Target, a bacterial acyltransferase: MVQTGKKPKWGLNVFRPLRNGFVRAKWLYYTKFWGMDIDPTASFSLSVRFDKTNPKGLHIGAETYVAFEAAILTHDLTRGLYLHTRIGKRCFIGARSIILPGVEIGDECVIGSGSVVTKSVPPRSLVAGNPAKIIRSDIKIISRYGRMAEGSGHPPTAEFKEVVRPSDGSERVR

Starting antibody Fv: VH: EVQLVESGGGLVQPGGSLRLSCAASGYDITSYWTHWVRQAPGKGLEWVARVFASSGETSYNQKFKGRFTLSVDNSKNTAYLQMNSLRAEDTAVYYCARFYLMWWGQGTLVTVSS VL: DIQMTQSPSSLSASVGDRVTITCRSSQSIIDGYGNNLLHWYQQKPGKAPKLLIYTADDLFSGVPSRFSGSGSGTDFTLTISSLQPEDFATYFCSQLLKLPYTFGQGTKVEIK

Co-folded model of the target and the binder:
Amino acid sequence: MVQTGKKPKWGLNVFRPLRNGFVRAKWLYYTKFWGMDIDPTASFSLSVRFDKTNPKGLHIGAETYVAFEAAILTHDLTRGLYLHTRIGKRCFIGARSIILPGVEIGDECVIGSGSVVTKSVPPRSLVAGNPAKIIRSDIKIISRYGRMAEGSGHPPTAEFKEVVRPSDGSERVR
Amino acid sequence: EVQLVESGGGLVQPGGSLRLSCAASGYDITSYWTHWVRQAPGKGLEWVARVFASSGETSYNQKFKGRFTLSVDNSKNTAYLQMNSLRAEDTAVYYCARFYLMWWGQGTLVTVSS
Amino acid sequence: DIQMTQSPSSLSASVGDRVTITCRSSQSIIDGYGNNLLHWYQQKPGKAPKLLIYTADDLFSGVPSRFSGSGSGTDFTLTISSLQPEDFATYFCSQLLKLPYTFGQGTKVEIK
């Protein structure tokens, strides 16, 4: 019973300060060296692909999460344009998704994994596919990083869950 | 709750100047385009200009020939439309809008009396 | 500039009628990704325009499903499948492909 590789003494709690340090260092690299507009409360995978050809065109709002290998593009070579691509607050940008140049994603949106977002997305939308289509409107985000009410704390990584209840308006009764 | 509120409209003489404000609440304007659109009484809609708040980058409808200037004050979450050399045909309700004109304020009336 | 022309300029209809409004652009308003950058707005007297349909055929959140949009390239249609009393208003199309953004001259829908 010999366990190879990392030993149990390397649990998540032991490495959390190091991982947080790497994410913070990348945040400084993107914001201070490249001049990207990324809210300090936003977070992202270390594998994200932020467009360095037009870094001042990249805008990420508060409490948004950008997942593994997601790409946010800010220049359109076919039109020769340098554009502003904006992601709102409290969004989830799914793994390996692509946000095309000039797209504005509204607050509290969930972008499904593998999606290609070719046009702007109104607030509180769940979208997926290539090209991405609205799956559900008026979704309810209950916490940072695009957490939906039914999701057990994390947005889906491979499939979307339908919102069981109506959006925010129907639940405000007091 | 997200709101855009225009202000600063009123009566002004031809040749005069006026500064309109578009105060945003419920979101931070710094990473967004803010647009101005106007509507003369009984007429259609006319796009005026836009500004990107963090950079100050602007685009203008050439019809206004440099008479109108946009600016922003990020500390007040407000965009401004400075209108100079006003003419009677500039009489209109002026709206601000965001998100590719999906969201509009209520407008402020500018009257340029002759 | 891209000119936007609406037809008809006004119409009269009864509650329950199917209403169709057309919008034509002077050139194609399809972007490099295949999206038709055309919006439809409703405006009531003394009020700001209200978005109904964006990118030609996507219904905006909170807009009743009796509203629909169709068309591509230069020719676009707004349809109200069963006119309701609250639908009496002026309707505008707008292109958002090229600056300056431009609007149709409007179609006034009146109750018969």
């Amino acid at each position: 019973m010999v366990q190879t590789g990392k030993k149990p003494k390397w649990g998540l709690n032991v490495f959390r300060p190091l991982r947080n340090g790497f994410v913070r260092a990348k945040w400084l690299y993107y914001t201070k060296f490249w001049g990207m507009d990324i809210d300090p409360t936003a977070s992202f995978s270390l594998s994200v692909r932020f467009d360095k050809t037009n870094p001042k065109g990249l805008h990420i709002g508060a409490e948004t999460y950008v997942a593994f290998e997601a790409a946010i593009l800010t220049h359109d070579l076919t039109r020769g344009l340098y554009l502003h691509t904006r992601i709102g607050k409290r969004c989830f940008i799914g793994a390996r998704s692509i946000i095309l140049p000039g797209v504005e994603i509204g607050d509290e949106c969930v972008i499904g994994s593998g999606s290609v977002v070719t046009k702007s997305v109104p607030p509180r939308s769940l979208v997926a596919g290539n090209p991405a289509k609205i799956i559900r409107s008026d979704i309810k985000i209950i916490s940072r990083y695009g957490r939906m009410a039914e999701g057990s704390g994390h947005p889906p990584t491979a499939e979307f869950k339908e919102v069981v209840r109506p959006s925010d308006g129907s639940e405000r009764v007091r | 709750e997200v709101q855009l509120v225009e202000s600063g409209g009123g009566l002004v003489q031809p040749g005069g100047s006026l500064r309109l404000s578009c105060a945003a609440s419920g979101y931070d304007i710094t990473s967004y385009w803010t647009h101005w659109v106007r509507q003369a009484p009984g007429k259609g809609l006319e796009w005026v200009a836009r500004v990107f708040a963090s950079s100050g980058e602007t685009s203008y409808n050439q019809k206004f020939k440099g008479r109108f200037t946009l600016s922003v004050d990020n500390s007040k979450n407000t965009a401004y439309l400075q209108m100079n050399s006003l003419r009677a045909e500039d009489t209109a309700v002026y709206y601000c809008a965001r998100f590719y004109l999906m969201w509009w304020g209520q407008g402020t009336l500018v009257t340029v009396s002759s | 500039d891209i000119q936007m022309t609406q037809s008809p300029s006004s119409l009269s209809a009864s509650v329950g009628d199917r209403v169709t409004i057309t919008c034509r652009s002077s050139q194609s308003i399809i972007d490099g990704y295949g999206n038709n950058l055309l919006h439809w707005y409703q405006q009531k007297p003394g009020k700001a325009p209200k978005l109904l349909i964006y990118t030609a055929d996507d219904l905006f959140s909170g807009v009743p499903s009796r509203f629909s949009g169709s068309g591509s390239g230069t020719d676009f249609t707004l349809t109200i499948s069963s006119l309701q009393p609250e639908d009496f208003a002026t309707y505008f199309c707008s292109q958002l492909l090229k600056l300056p953004y431009t609007f149709g001259q409007g179609t006034k829908v009146e109750i018969k």

The site combined strand residues, including His59 and Arg86, with loops bearing His84, Glu104 to Gly106, and Thr118 to Pro123. The heavy chain covered the histidines and Glu104, the light chain met Lys119, and both reached Pro122. Antibody residues carry H: (heavy) or L: (light), target residues have no prefix, and numbering is sequential along each chain. All structures and binding effects described here were predicted, not measured. Each mutant was compared with its parent, the best design up to that point.

## Mutant 1

Together, H:p.Phe99Leu and L:p.Phe60Trp were predicted to destabilize the complex severely. In the parent, H:Phe99 in CDR-H3 lay against Glu104, Ile105, Gly106, Val121 and Pro122, while L:Phe60 in CDR-L2 also touched Pro122. The mutant had no reliable pose, and either size change could have spoiled the fit.

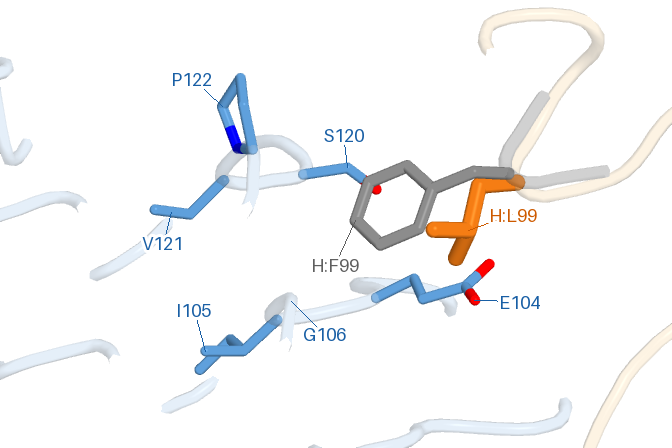
H:p.Phe99Leu overlaid on the parent's pose near Glu104 to Gly106 and Pro122, with the old side chain gray, the new one orange and target residues blue. Each close-up shows one of several predicted models, with close polar atoms joined by dashes; some don't hold up in repeat predictions, and the text doesn't count them.

## Mutant 2

With L:p.Asp58Gly, predicted binding was greatly reduced. This CDR-L2 aspartate had formed a salt bridge with Lys119, which glycine cannot do. No dependable pose emerged, suggesting that the charge pair helped anchor the light chain.

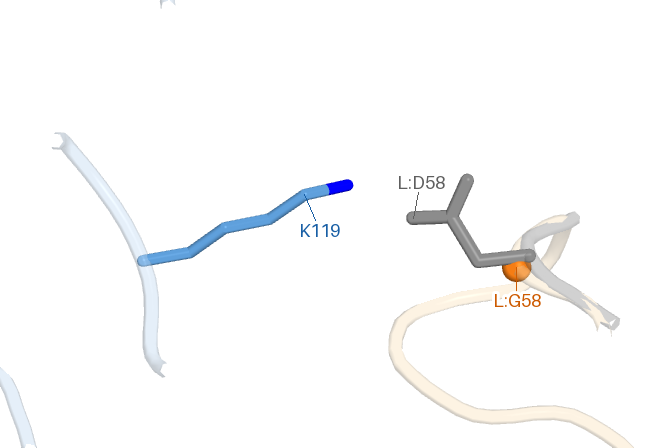
L:p.Asp58Gly overlaid on the parent's pose beside Lys119.

## Mutant 3

H:p.Phe52Trp was predicted to be highly damaging. The CDR-H2 phenylalanine had rested against His59 and His84. Tryptophan kept the aromatic character, yet the mutant could not be placed with confidence; perhaps its larger ring did not fit against the histidines.

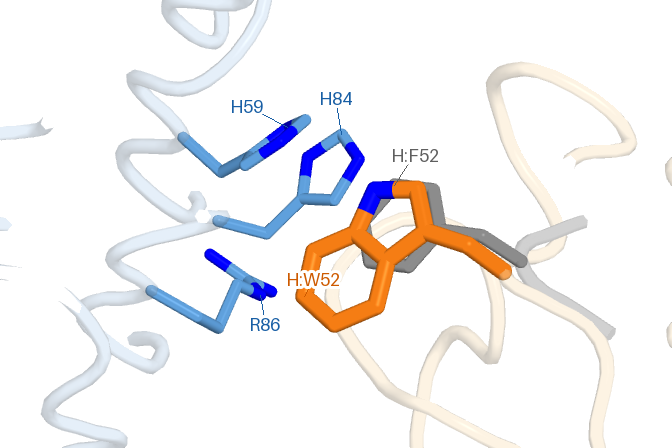
H:p.Phe52Trp overlaid on the parent's pose with His59, His84 and Arg86.

## Mutant 4

The mutant carrying H:p.Tyr32Trp and L:p.Phe60Lys was expected to be a weaker binder. H:Tyr32 in CDR-H1 had hydrogen-bonded to Arg86 and leaned against both it and Glu104. Tryptophan removed the hydroxyl, while lysine put a charge where a ring had met nonpolar Pro122. The pose was uncertain, and neither mutation could be singled out.

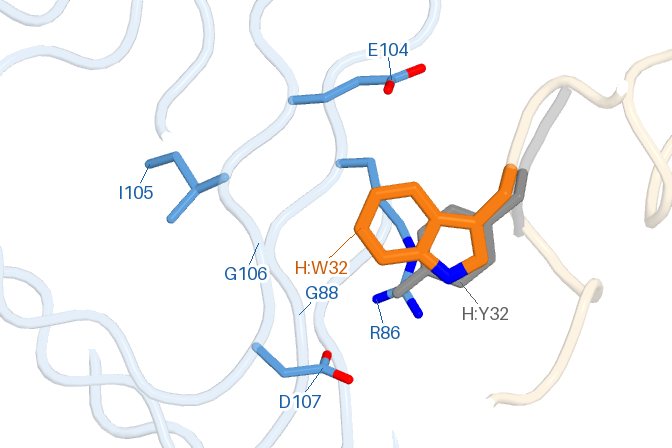
H:p.Tyr32Trp near Arg86 and Glu104.

## Mutant 5

Predicted binding was far weaker after H:p.Phe99Ile and H:p.Tyr100Asn. Next to H:Phe99, H:Tyr100 had hydrogen-bonded to the Gly102 backbone and touched Glu104 and Ser120. Removing both CDR-H3 rings probably cost considerable contact surface, although no trustworthy pose was available to show it.

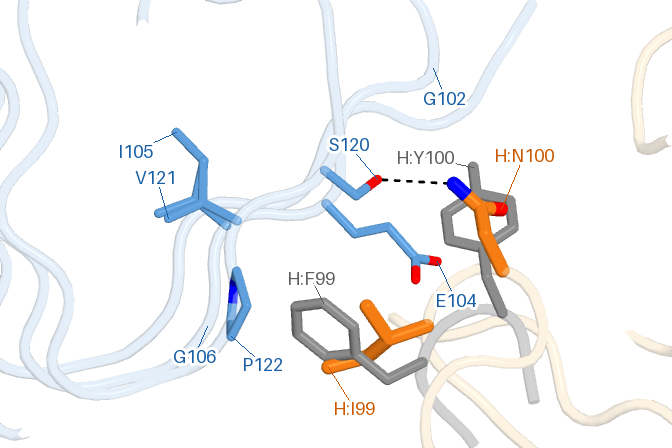
H:p.Phe99Ile and H:p.Tyr100Asn near Gly102, Glu104, Ser120 and Pro122.

## Mutant 6

H:p.Ser31Thr with L:p.Phe60Arg was predicted to destabilize the complex greatly. H:Ser31 in CDR-H1 had hydrogen-bonded to Asp37 and sat against His59 and Arg86. Threonine's extra methyl may have crowded that spot, or arginine may have suited Pro122 poorly. With the pose unresolved, both explanations remained open.

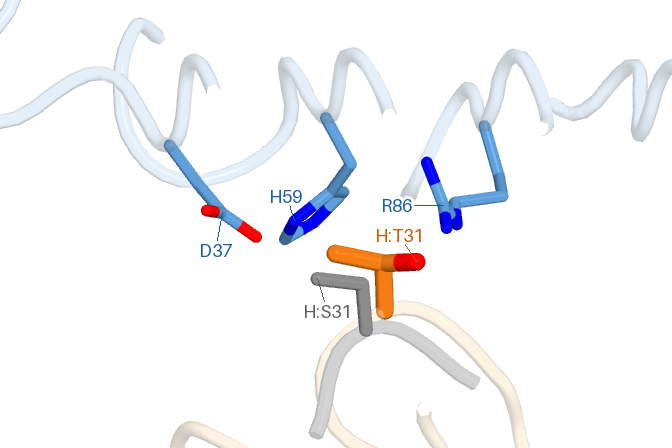
H:p.Ser31Thr overlaid on the parent's pose with Asp37, His59 and Arg86.

## Mutant 7

On its own, H:p.Phe99Ala was expected to give a much weaker binder. A methyl group could hardly replace a ring spanning the Glu104 and Pro122 loops, and no convincing pose remained. This single mutation implicated H:Phe99 directly as a support of the interface.

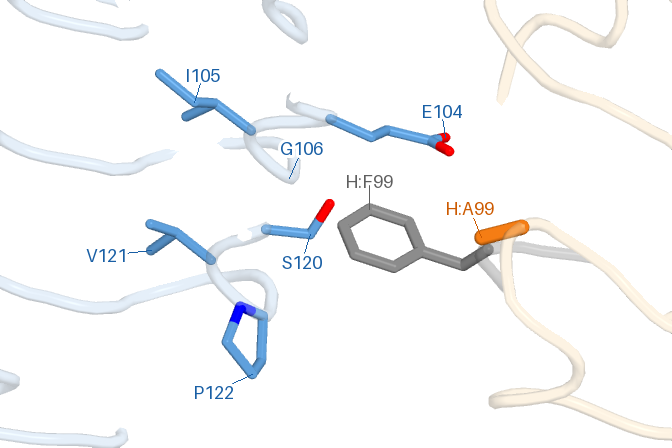
H:p.Phe99Ala overlaid on the parent's pose with Glu104 to Gly106 and Ser120 to Pro122.

## Mutant 8

Combining H:p.Ser31Ala and H:p.Phe99Val sharply reduced predicted binding. Alanine lacked the hydroxyl to bond with Asp37, and valine had less reach than the ring it replaced. The mutant found no reliable pose. Given mutant 7, shrinking H:Phe99 might have been enough, leaving the serine's contribution unknown.

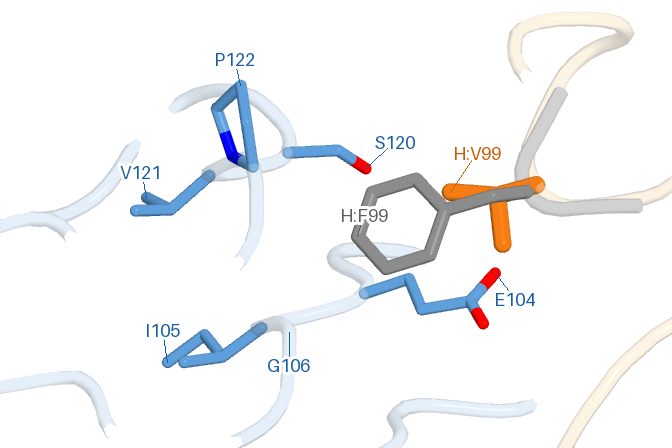
H:p.Phe99Val overlaid on the parent's pose near Glu104, Val121 and Pro122.

## Mutant 9

The pair H:p.Trp33Leu and L:p.Ser61Lys was predicted to be very damaging. H:Trp33 in CDR-H1 had contacted His84, and L:Ser61 in CDR-L2 had hydrogen-bonded to Asp138. Lysine could in principle pair with that aspartate, but no secure pose supported this. Either the lost indole or the longer side chain could have been responsible.

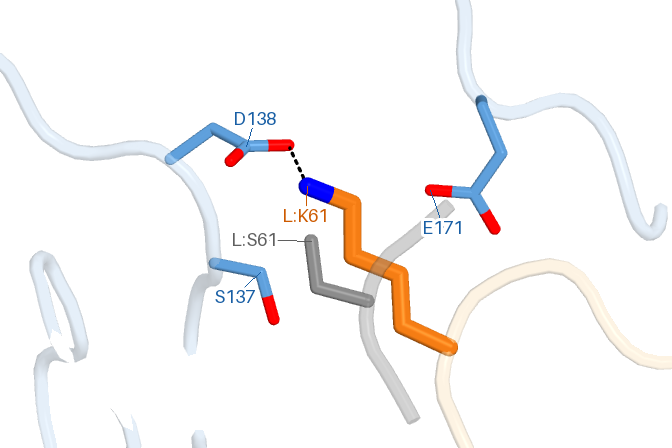
L:p.Ser61Lys near Ser137, Asp138 and Glu171.

## Mutant 10

Predicted binding improved with L:p.Gly32Ile and L:p.Leu37Arg. Neither CDR-L1 position had previously held a steady target contact. Isoleucine now grazed Asp76, Thr78 and Arg79, while arginine still made no consistent contact. Such faint contacts did not clearly explain the gain. This mutant became the parent, carrying both mutations forward.

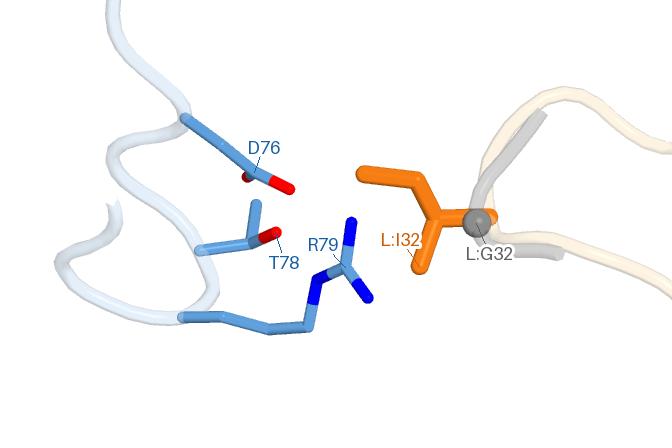
L:p.Gly32Ile beside Asp76, Thr78 and Arg79.

## Mutant 11

H:p.Tyr100Pro plus L:p.Phe60Met gave weaker predicted binding. Methionine maintained contact with Pro122, but proline kept neither the tyrosine's bond to the Gly102 backbone nor its contact with Glu104. The pose shifted, and H:Phe99 lost touch with Glu104, Ile105 and Gly106. Proline's constrained backbone may have reshaped CDR-H3, though its effect was not isolated.

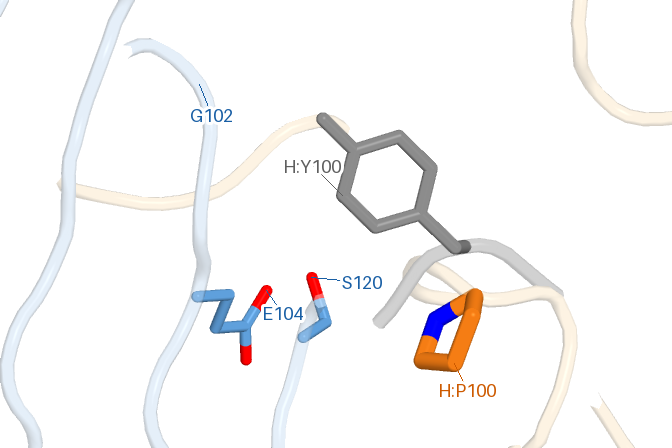
H:p.Tyr100Pro with Gly102, Glu104 and Ser120.

## Mutant 12

L:p.Asp58Thr was predicted to destabilize the complex strongly. Threonine offered a polar group but no charge to sustain the salt bridge with Lys119, and the pose became unreliable. Together with the glycine mutant, this suggested that the carboxylate itself mattered.

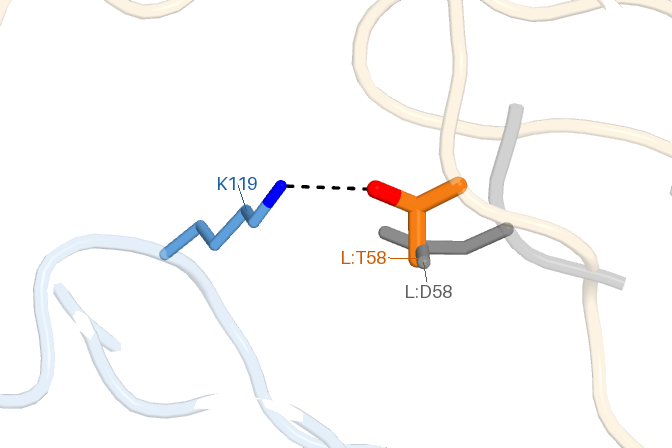
L:p.Asp58Thr beside Lys119.

## Mutant 13

With H:p.Phe99Met and L:p.Ser61Arg, the antibody was expected to be a weaker binder. Methionine retained Glu104 and Gly106 but lost Ile105, Val121 and Pro122. Arginine replaced the hydrogen bond to Asp138 with a salt bridge, yet also approached the positively charged Arg124. Reduced packing, repulsion or both may have outweighed the new charge pair.

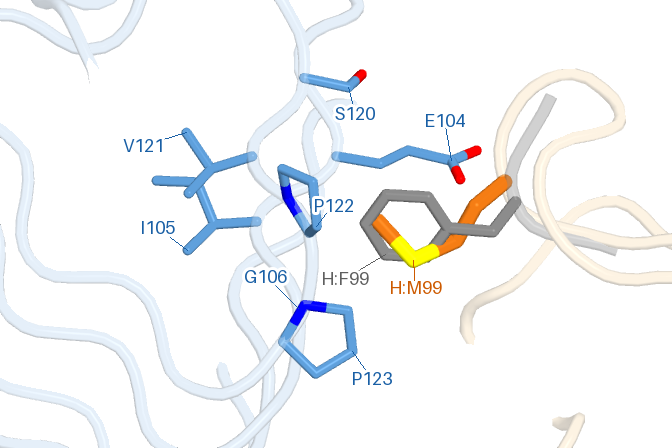
H:p.Phe99Met near Glu104 to Gly106 and Ser120 to Pro123.

## Mutant 14

Predicted binding fell steeply with H:p.Phe52Ala and H:p.Ser55Arg in CDR-H2. Alanine removed the ring that had met His59 and His84, while arginine added bulk and charge at a position without steady target contact. No credible pose resulted. Alongside mutant 3, this was consistent with a need for phenylalanine's size, although the arginine could also have contributed.

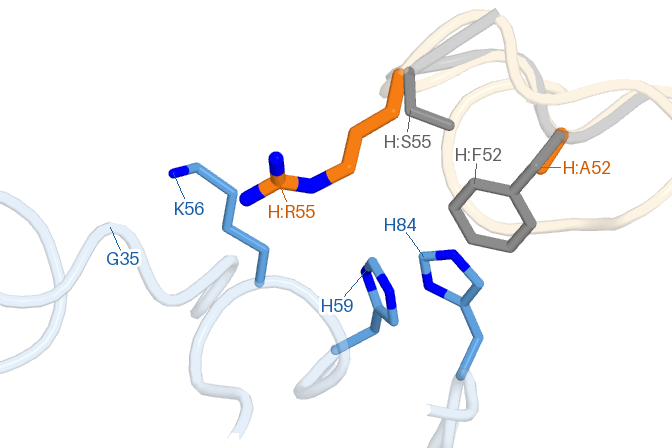
H:p.Phe52Ala and H:p.Ser55Arg overlaid on the parent's pose with Gly35, Lys56, His59 and His84.

## Mutant 15

L:p.Phe60Leu alone was predicted to be advantageous. Leucine contacted Pro122 just as phenylalanine had, so no new partner accounted for the gain. A compact nonpolar side chain may have fitted the proline more comfortably. Tryptophan, lysine, arginine and methionine had appeared here only alongside other mutations, so their own effects were unknown. The leucine was kept in the new parent.

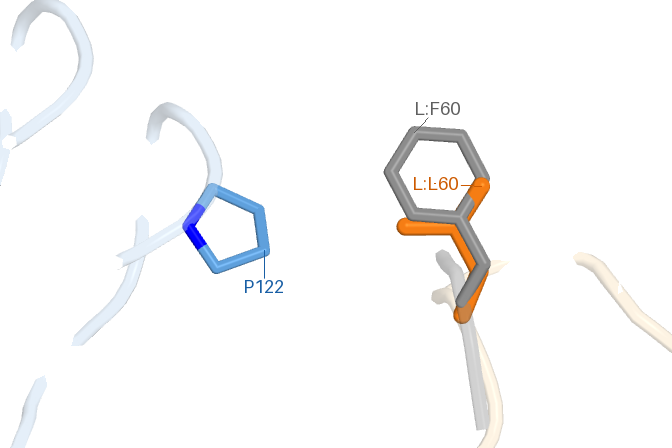
L:p.Phe60Leu against Pro122.

## Mutant 16

H:p.Tyr32Asn and H:p.Tyr100Ile together were predicted to stabilize the complex. Asparagine preserved the hydrogen bond to Arg86 without the ring's packing against Arg86 and Glu104. Isoleucine touched Ser120 but gave up Glu104 and the Gly102 bond. Elsewhere, H:Ser31 exchanged packing against Arg86 for a backbone hydrogen bond to it, and the framework residue L:Tyr54 gained contact with Lys119. The smaller side chains may have let the partners settle differently, but neither could be credited alone. Both were retained.

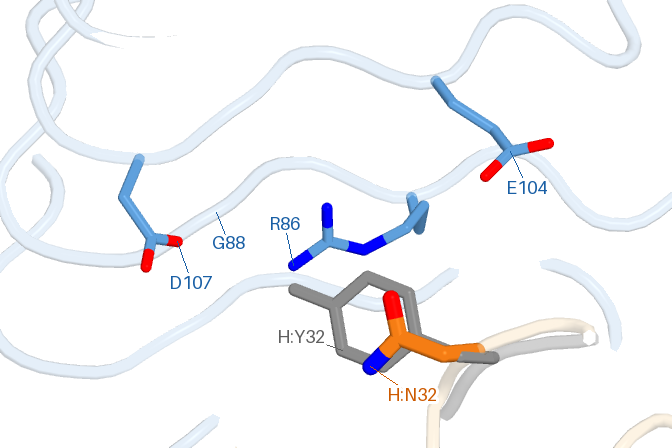
H:p.Tyr32Asn near Arg86 and Glu104.

## The resulting design

Mutant 16 was the best overall, with a confidently modelled interface and far stronger predicted binding than the starting antibody. It carried H:p.Tyr32Asn, H:p.Tyr100Ile, L:p.Gly32Ile, L:p.Leu37Arg and L:p.Phe60Leu.

Final sequence: VH: EVQLVESGGGLVQPGGSLRLSCAASGYDITSNWTHWVRQAPGKGLEWVARVFASSGETSYNQKFKGRFTLSVDNSKNTAYLQMNSLRAEDTAVYYCARFILMWWGQGTLVTVSS VL: DIQMTQSPSSLSASVGDRVTITCRSSQSIIDIYGNNRLHWYQQKPGKAPKLLIYTADDLLSGVPSRFSGSGSGTDFTLTISSLQPEDFATYFCSQLLKLPYTFGQGTKVEIK

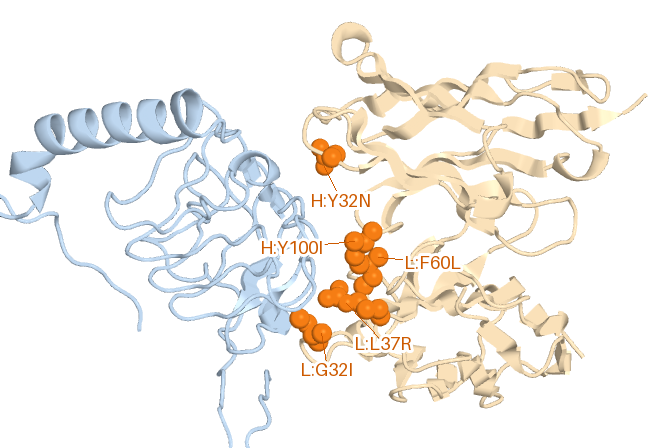
The whole final complex, with the target pale blue, the antibody pale orange and the changed side chains as orange spheres.

## What this target wanted

The predictions most clearly favored three anchors: phenylalanine at H:99 spanning the Glu104 and Pro122 loops, phenylalanine at H:52 against His59 and His84, and a carboxylate at L:58 paired with Lys119. Every mutant that altered one of these had weaker predicted binding.

Around them, the predictions favored nonpolar contacts along the target's proline-containing loop: leucine at L:60 against Pro122 and, as part of a pair, isoleucine at H:100 against Ser120. In the final model, H:Met102 and H:Trp103 also met Pro122 and Pro123, respectively, and L:Ile32 lay against Arg79. Small polar side chains appeared to suit the charged residues, with H:Ser31 bonding to Asp37, H:Asn32 to Arg86 and L:Ser61 to Asp138, although none was tested alone.

The predictions argued most directly against shrinking H:99, enlarging H:52 or neutralizing L:58. With less certainty, because the mutations came in pairs, they also disfavored proline at H:100, loss of H:Trp33 beside His84, and long positive side chains at L:60 or L:61.